Mutating a nanobody against a bacterial DUF1064 protein

The starting design is a 125-residue nanobody (VHH) that sits with all three CDRs against a bacterial DUF1064 domain-containing protein, possibly one domain of a longer chain. Structures and binding effects here are all computed, not measured.

Target: MKKKSYRGTRCEKRTMSKCADGVARTYSVLESKYADKLEADPNVKEFRCQVLLEGLDIGKYCSDFVATKVDGELMVRECVYRKHLTKPMTAKLLDASRNFWRRRWVEDWGIVVDKKEDADGEKPTD

Starting nanobody: QVQLVESGGGSVQAGGSLRLSCAASGSVTLNDVSGWFRQAPGKEREGVAALMGFIGHTYYADSVKGRFTVSLDNAKNTVYLQMNSLKPEDTALYYCAADFEGPGPGRIKGDVKYWGQGTQVTVSA

The two are predicted to dock like this:
């Protein structure tokens, strides 16, 4: 079970020099914008998109971004739209990701959310 | 049942090099967290090098940084430890380890699920 495929979002592929295999694969505007931030960040040496986390009780899940910082430490970021933050399944998936990475000594774990302005603009006005 | 098999140990003079190999069999994967520990006589077993294979990220004990290199060949299901500029202090029984986790100093610590039998490395002055 992957949070990204649930929405039917198409994969956007872009050539990015800091992406480990040369191509960034993103499944939302939020992810696309964050990939741009990683590419421009002088503290980021390299990053990977859609890193599969094996062995989770909740099933298959991909972390959106795993970056190697210039000091050699890892950073993990999960992109989540604000409208999903109150959903119990979102909390379960984020918890599973956080625990996975903490057990592998990655402490720099966080979420990336859309701006409040962008979140309002994405919803239909009805 | 032994699922991790080390090889490549032996005797070498200080300044020399050795390459240890550890082949995994059965259901044991080296692509998550795998690596090497060592135990010298009268000392506690200590972590030497570890690899988070699925993202290619490595960790080393301070005492071996710059001299030792851990690597993984997924096709052969084999993890390696290249040991250069060996010192008498590196003399120990070296163990392959897989499926270990937990926070700790040096990031090469935690409960190890799979151990190899060990291979002896002896470095003479």
């Amino acid at each position: 079970m992957k949070k990204k495929s649930y929405r039917g979002t198409r994969c956007e592929k872009r050539t990015m020099s800091k992406c480990a295999d040369g191509v960034a694969r993103t499944y939302s505007v939020l992810e696309s914008k964050y990939a741009d931030k990683l590419e421009a960040d002088p503290n980021v040496k390299e990053f990977r998109c859609q890193v599969l986390l094996e062995g989770l009780d909740i099933g298959k899940y991909c972390s959106d971004f795993v970056a190697t910082k210039v000091d050699g430490e890892l950073m993990v970021r999960e992109c989540v739209y604000r409208k999903h933050l109150t959903k119990p399944m979102t909390a379960k998936l984020l918890d599973a990701s956080r625990n996975f990475w903490r057990r592998r000594w990655v402490e720099d774990w966080g979420i990336v959310v859309d701006k409040k302005e962008d979140a309002d603009g994405e919803k239909p006005t009805d | 049942q032994v699922q991790l098999v080390e090889s490549g140990g032996g005797s070498v003079q200080a300044g020399g090099s050795l390459r240890l190999s550890c082949a995994a069999s059965g259901s044991v994967t080296l692509n998550d967290v795998s690596g090497w520990f060592r135990q010298a006589p009268g000392k506690e077993r200590e972590g030497v090098a570890a690899l988070m294979g699925f993202i290619g990220h490595t960790y080393y004990a301070d005492s071996v940084k710059g001299r030792f290199t851990v690597s993984l060949d997924n096709a052969k299901n084999t993890v390696y430890l290249q040991m250069n500029s060996l010192k008498p202090e590196d003399t120990a029984l070296y163990y392959c380890a897989a499926d270990f986790e937990g926070p700790g100093p040096g990031r090469i610590k935690g409960d190890v699920k799979y151990w190899g039998q060990g291979t002896q490395v002896t470095v003479s002055a």

Numbering is sequential along each chain, with no antibody scheme, and mutations always refer to the nanobody. In CDR2, F54 nestles among target V51, F100, W101 and R104, while I55 lies against target R48, V51, L74 and W101. Nanobody M52 and H57 also meet target L74. In CDR1, D32 forms a salt bridge with R104 on a target helix. In CDR3, E101 pairs with target R103, and G102 and R107 engage W105 in the target's following loop. Each mutant is built on and compared with the reference, the best design up to that point, initially this one.

1. D32Q, F54G, P103Y and R107M together are predicted to be very harmful. The mutant has no reliable placement on the target. It gives up the CDR1 salt bridge to target R104 and the CDR2 ring that fills the hydrophobic patch, and it alters two CDR3 residues beside target W105. Any of these could contribute, and the reference stays.

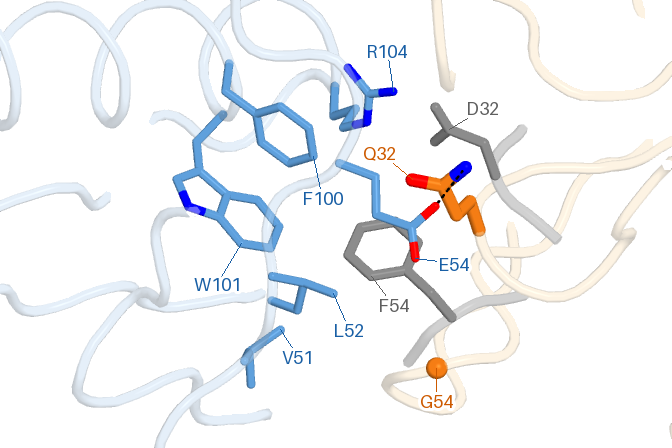
F54G and D32Q near target V51, F100, W101 and R104, with old side chains gray, new ones orange and target residues blue. Dashes in these pictures mark polar contacts in a single prediction; a bond that most other predictions lack is treated as absent in the text.

2. P103L is predicted to be harmless, with no real gain. This CDR3 proline only grazes target W105, and leucine just brushes target R104 and W105. The extra hydrophobic surface apparently finds little to bury against, and it is not kept.

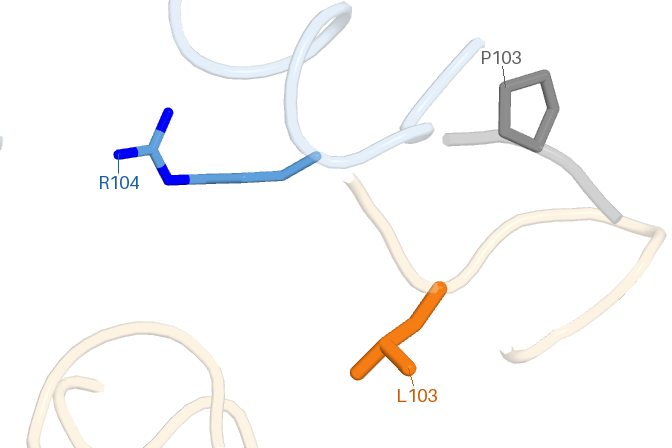
P103L beside target R104, with the old binder laid onto the new pose.

3. G104D is expected neither to help nor to hurt. The CDR3 glycine skims target W105, while aspartate makes no lasting contact. The position seems peripheral enough to tolerate a charge, and the reference is unchanged.

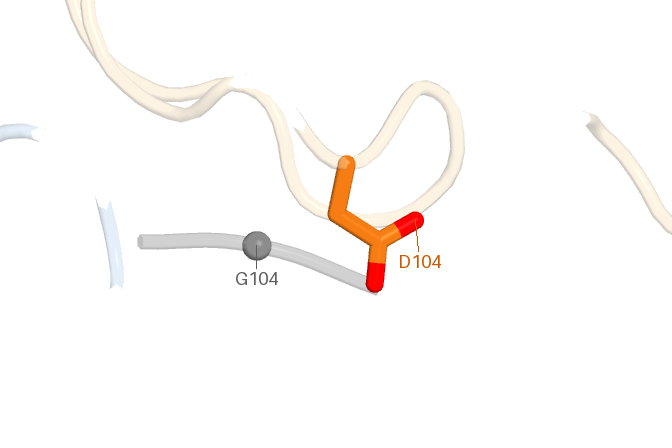
G104D, with the old binder laid onto the new pose and no target residue close enough to draw.

4. The mutant carrying M52L and F100L outperforms the reference in silico. In CDR2, leucine keeps methionine's contact with target R104 but loses target L74. In CDR3, L100 rests against target W105, whereas the phenylalanine had no regular partner, and nanobody E101 loses its packing with target R103. More nonpolar cover for the tryptophan is a plausible benefit, though neither mutation is tested alone. Both are carried forward.

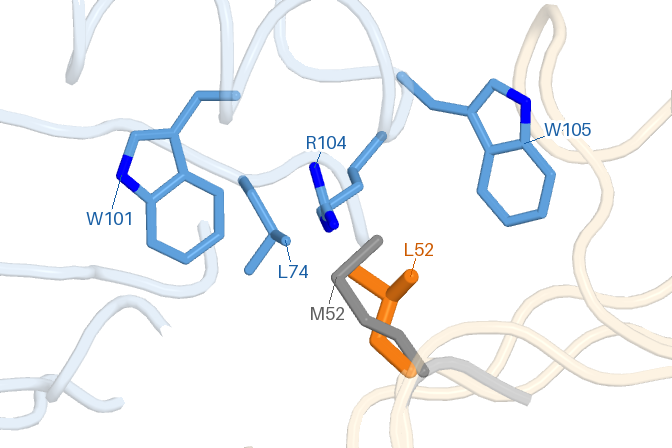
M52L with target L74, W101, R104 and W105.

5. I55V comes out harmless in the prediction, about level with the reference. The shorter CDR2 side chain still meets target R48 and V51, and the backbone hydrogen bond to R48 survives, but target L74 and W101 are out of reach. Those contacts seem dispensable. The reference keeps isoleucine.

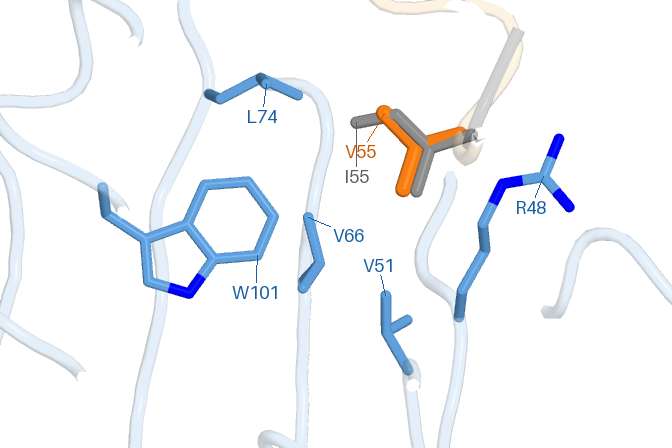
I55V among target R48, V51, V66, L74 and W101.

6. Combining F54A, L100Q, G102D and G104R is expected to hurt badly. No dependable complex emerges. Alanine cannot fill the space of the CDR2 ring, glutamine makes a nonpolar contact with target W105 polar, and two flexible CDR3 glycines gain charged side chains. These effects cannot be separated, and all four mutations are dropped.

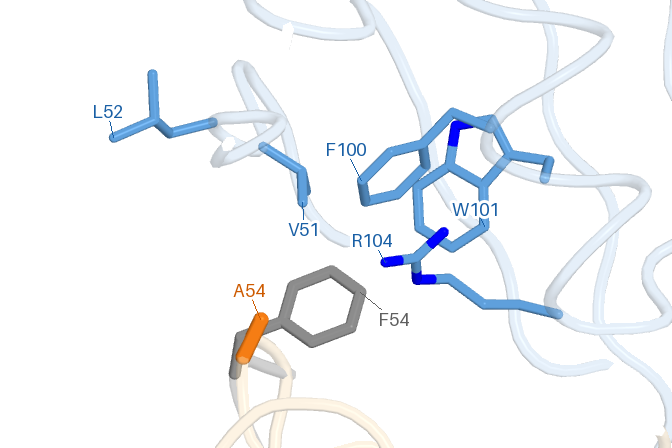
F54A facing target V51, L52, F100, W101 and R104.

7. With F54G, I55D, Y59R and G104I, the mutant underperforms severely in silico. Its position on the target becomes uncertain. CDR2 loses both hydrophobic side chains facing target V51 and W101, along with the tyrosine against target W105. Stripping so much nonpolar surface is a likely cause, though no single mutation can be blamed. The reference stands.

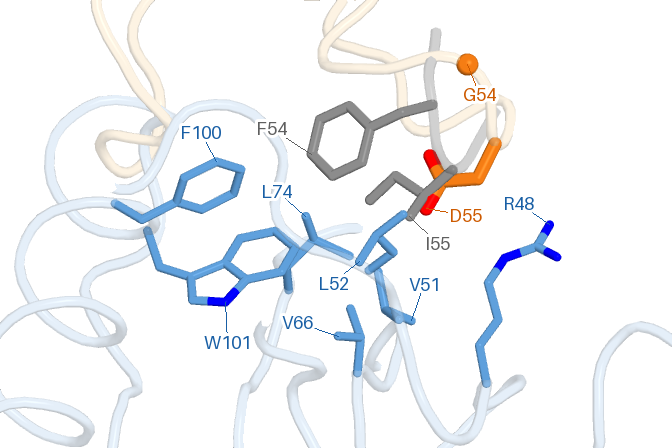
I55D and F54G near target R48, V51, L74, F100 and W101, with the mutant laid onto the earlier design's pose.

8. D99N is predicted to be helpful. Neither residue at this CDR3 position makes persistent contact with the target, so the contacts do not explain the gain. Removing the charge might influence the loop's shape, but that is a guess. This mutant becomes the reference.

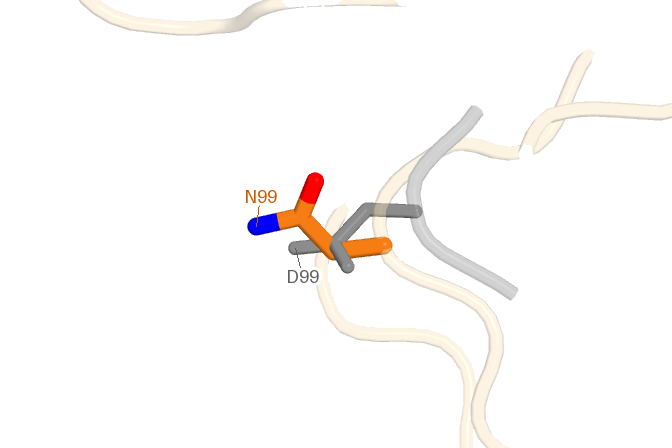
D99N, with no target residue close enough to draw.

9. D32W plus G102P is predicted to be strongly harmful. The mutant cannot be placed with confidence. Tryptophan replaces the CDR1 salt bridge to target R104 with bulk. In CDR3, G102 had a main-chain hydrogen bond with target R103, and proline both restricts the backbone and lacks an amide hydrogen. Either could spoil the fit, and neither is kept.

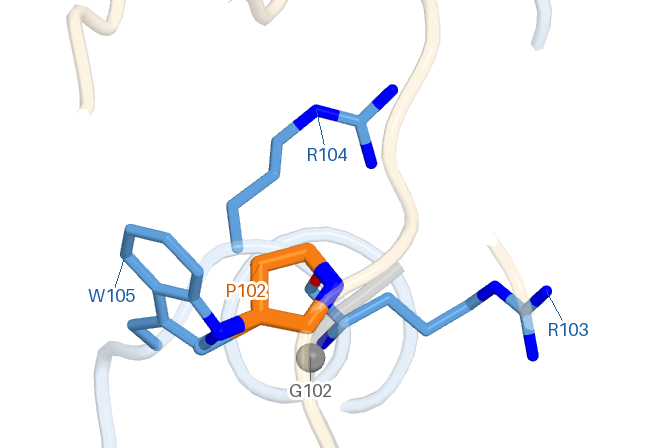
G102P next to target R103, R104 and W105.

10. D32S with E101L performs about like the reference in silico. Serine trades the CDR1 salt bridge for a hydrogen bond to the same target R104. In CDR3, leucine lies against target R103, which glutamate only brushes in this reference. A small polar residue therefore seems workable at 32, unless the leucine is masking a loss. The reference does not change.

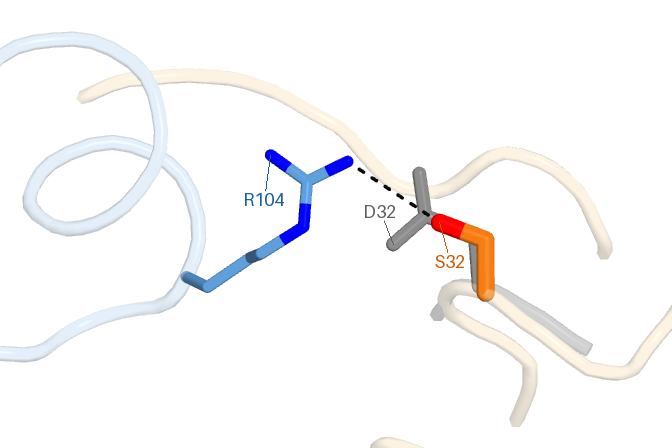
D32S beside target R104.

11. T29S, I55V, G56D and P103S are together expected to help. Positions 29 in CDR1 and 103 in CDR3 stay clear of the target before and after. In CDR2, V55 retains packing with target R48 and V51 but loses L74, W101 and the backbone bond to R48, while D56 now comes lightly against that arginine. Elsewhere, nanobody E101 gains a salt bridge to target R103, and H57 loses its hydrogen bond to target G72. Better charge pairing could explain the gain, especially since I55V alone was neutral, but the credit belongs to the set. All four enter the reference.

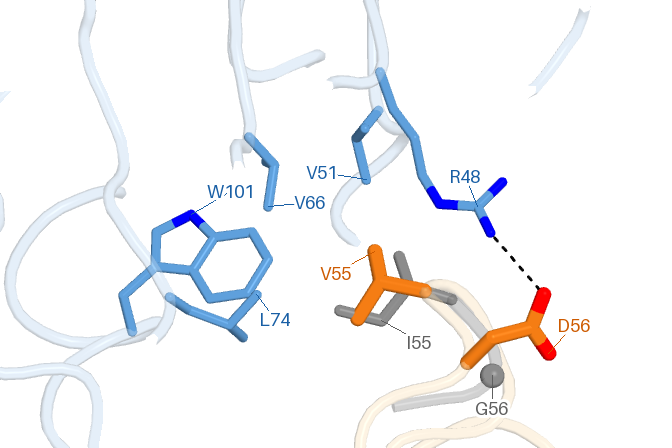
I55V and G56D with target R48, V51, V66, L74 and W101.

12. On its own, L52D is predicted to be very harmful. The CDR2 leucine lay against target R104, and with aspartate no credible pose remains. An acid beside an arginine can look attractive, but this position probably needs nonpolar packing, as methionine and leucine provide, and a partly buried charge is costly. Leucine stays.

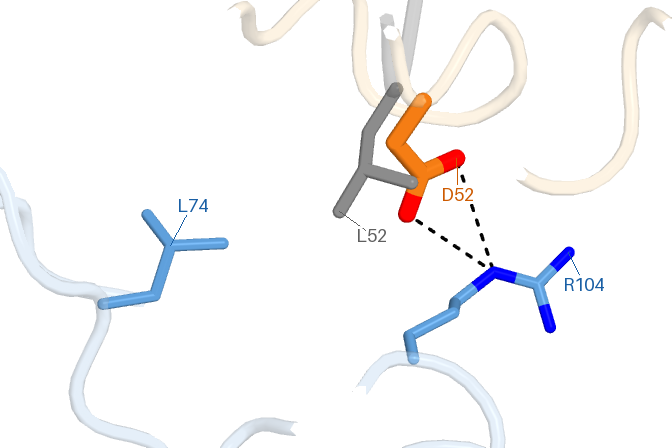
L52D near target L74 and R104.

13. L52G paired with F54Y underperforms by a wide margin in silico. The binding mode is again unresolved. Glycine removes the CDR2 side chain against target R104, and tyrosine adds a hydroxyl to the ring sitting among target V51, F100 and W101. A cavity, a poorly accommodated polar group or both may be responsible. Both mutations are discarded.

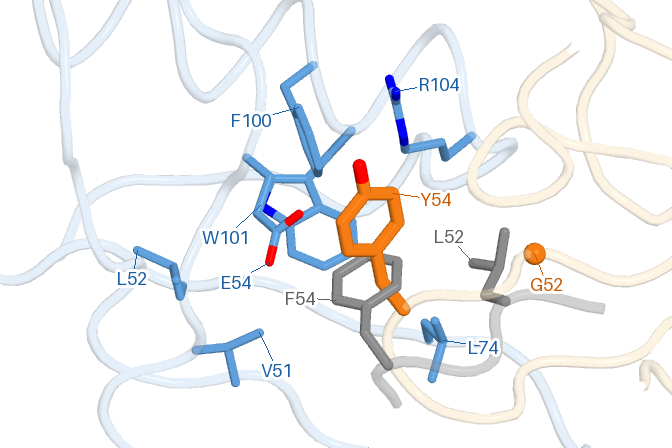
F54Y and L52G among target V51, L74, F100, W101 and R104.

14. V33A, A50I, Y59R and E101G as a group are expected to hurt. In CDR1, A33 keeps target W105 but loses R104, and in CDR2, I50 meets W105 as alanine did. R59 stays against that tryptophan but exchanges tyrosine's hydrogen bonding to the backbone of target R104 and W105 for a salt bridge with target E73. Nanobody R107 loses its own bridge to E73, so that pairing merely changes hands. In CDR3, G101 gives up the packing and salt bridge with target R103, and backbone bonding to target W105 shifts from K109 to G102 and S103. The new contacts apparently fail to repay the losses, and the reference holds.

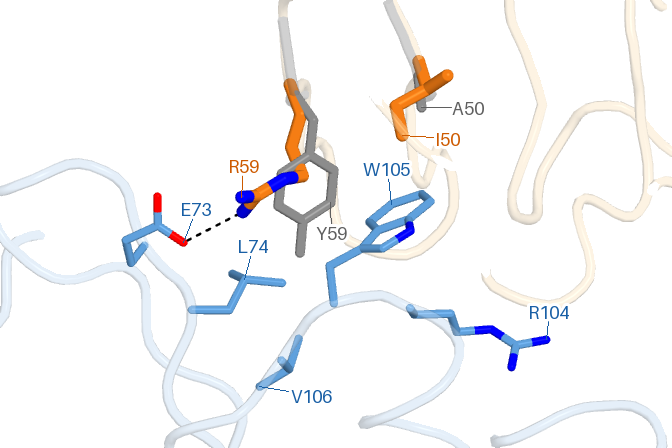
Y59R and A50I with target E73, L74, R104, W105 and V106.

15. The mutant with L52I, H57D, G102L and G106T is predicted to be much more harmful than helpful, falling far below the reference. In CDR2, I52 only skims target L74, R104 and V106, where leucine sat firmly against R104. D57 keeps target L74 but loses E73, whose like charge may repel it. In CDR3, L102 retains the backbone bond to target R103 and adds packing with R104 and W105, while T106 loses glycine's faint touch on W105. Nanobody P105 also reaches that tryptophan, but V33 and A50 leave it, and V55 leaves target V51. CDR3 seems to gain contact at the expense of the other loops. Nothing is carried forward.

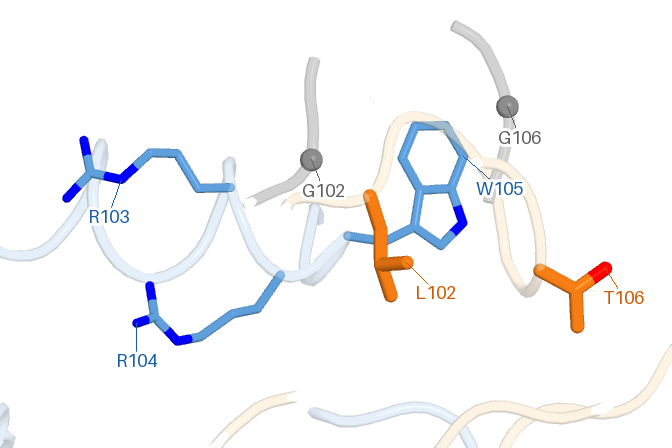
G102L and G106T near target R103, R104 and W105.

The best design overall is mutant 11, which carries T29S, M52L, I55V, G56D, D99N, F100L and P103S. It far outperforms the start in silico, with a confidently predicted interface.

Final nanobody: QVQLVESGGGSVQAGGSLRLSCAASGSVSLNDVSGWFRQAPGKEREGVAALLGFVDHTYYADSVKGRFTVSLDNAKNTVYLQMNSLKPEDTALYYCAANLEGSGPGRIKGDVKYWGQGTQVTVSA

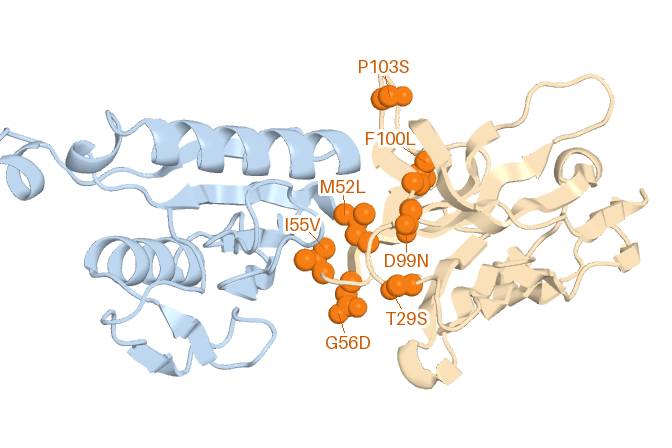
The final complex, with the target pale blue, the binder pale orange and side chains that differ from the start as orange spheres.

For this target, the predictions favor a hydrophobic CDR2 core: leucine at 52 against target R104, phenylalanine at 54 among target V51, F100, W101 and R104, and valine or isoleucine at 55. They also favor surrounding target W105 with nanobody V33, A50, Y59, L100 and R107. Around that core, the preferred design pairs D32 with target R104, E101 with target R103 and R107 with target E73, although serine at 32 with leucine at 101 is tolerated. Asparagine is favored over aspartate at 99, while nanobody positions 103 and 104 appear permissive.

The clearest thing to avoid is aspartate at 52. Replacing nanobody F54 or G102 also looks risky: every mutant that does so suffers a large predicted loss, though always with other mutations present.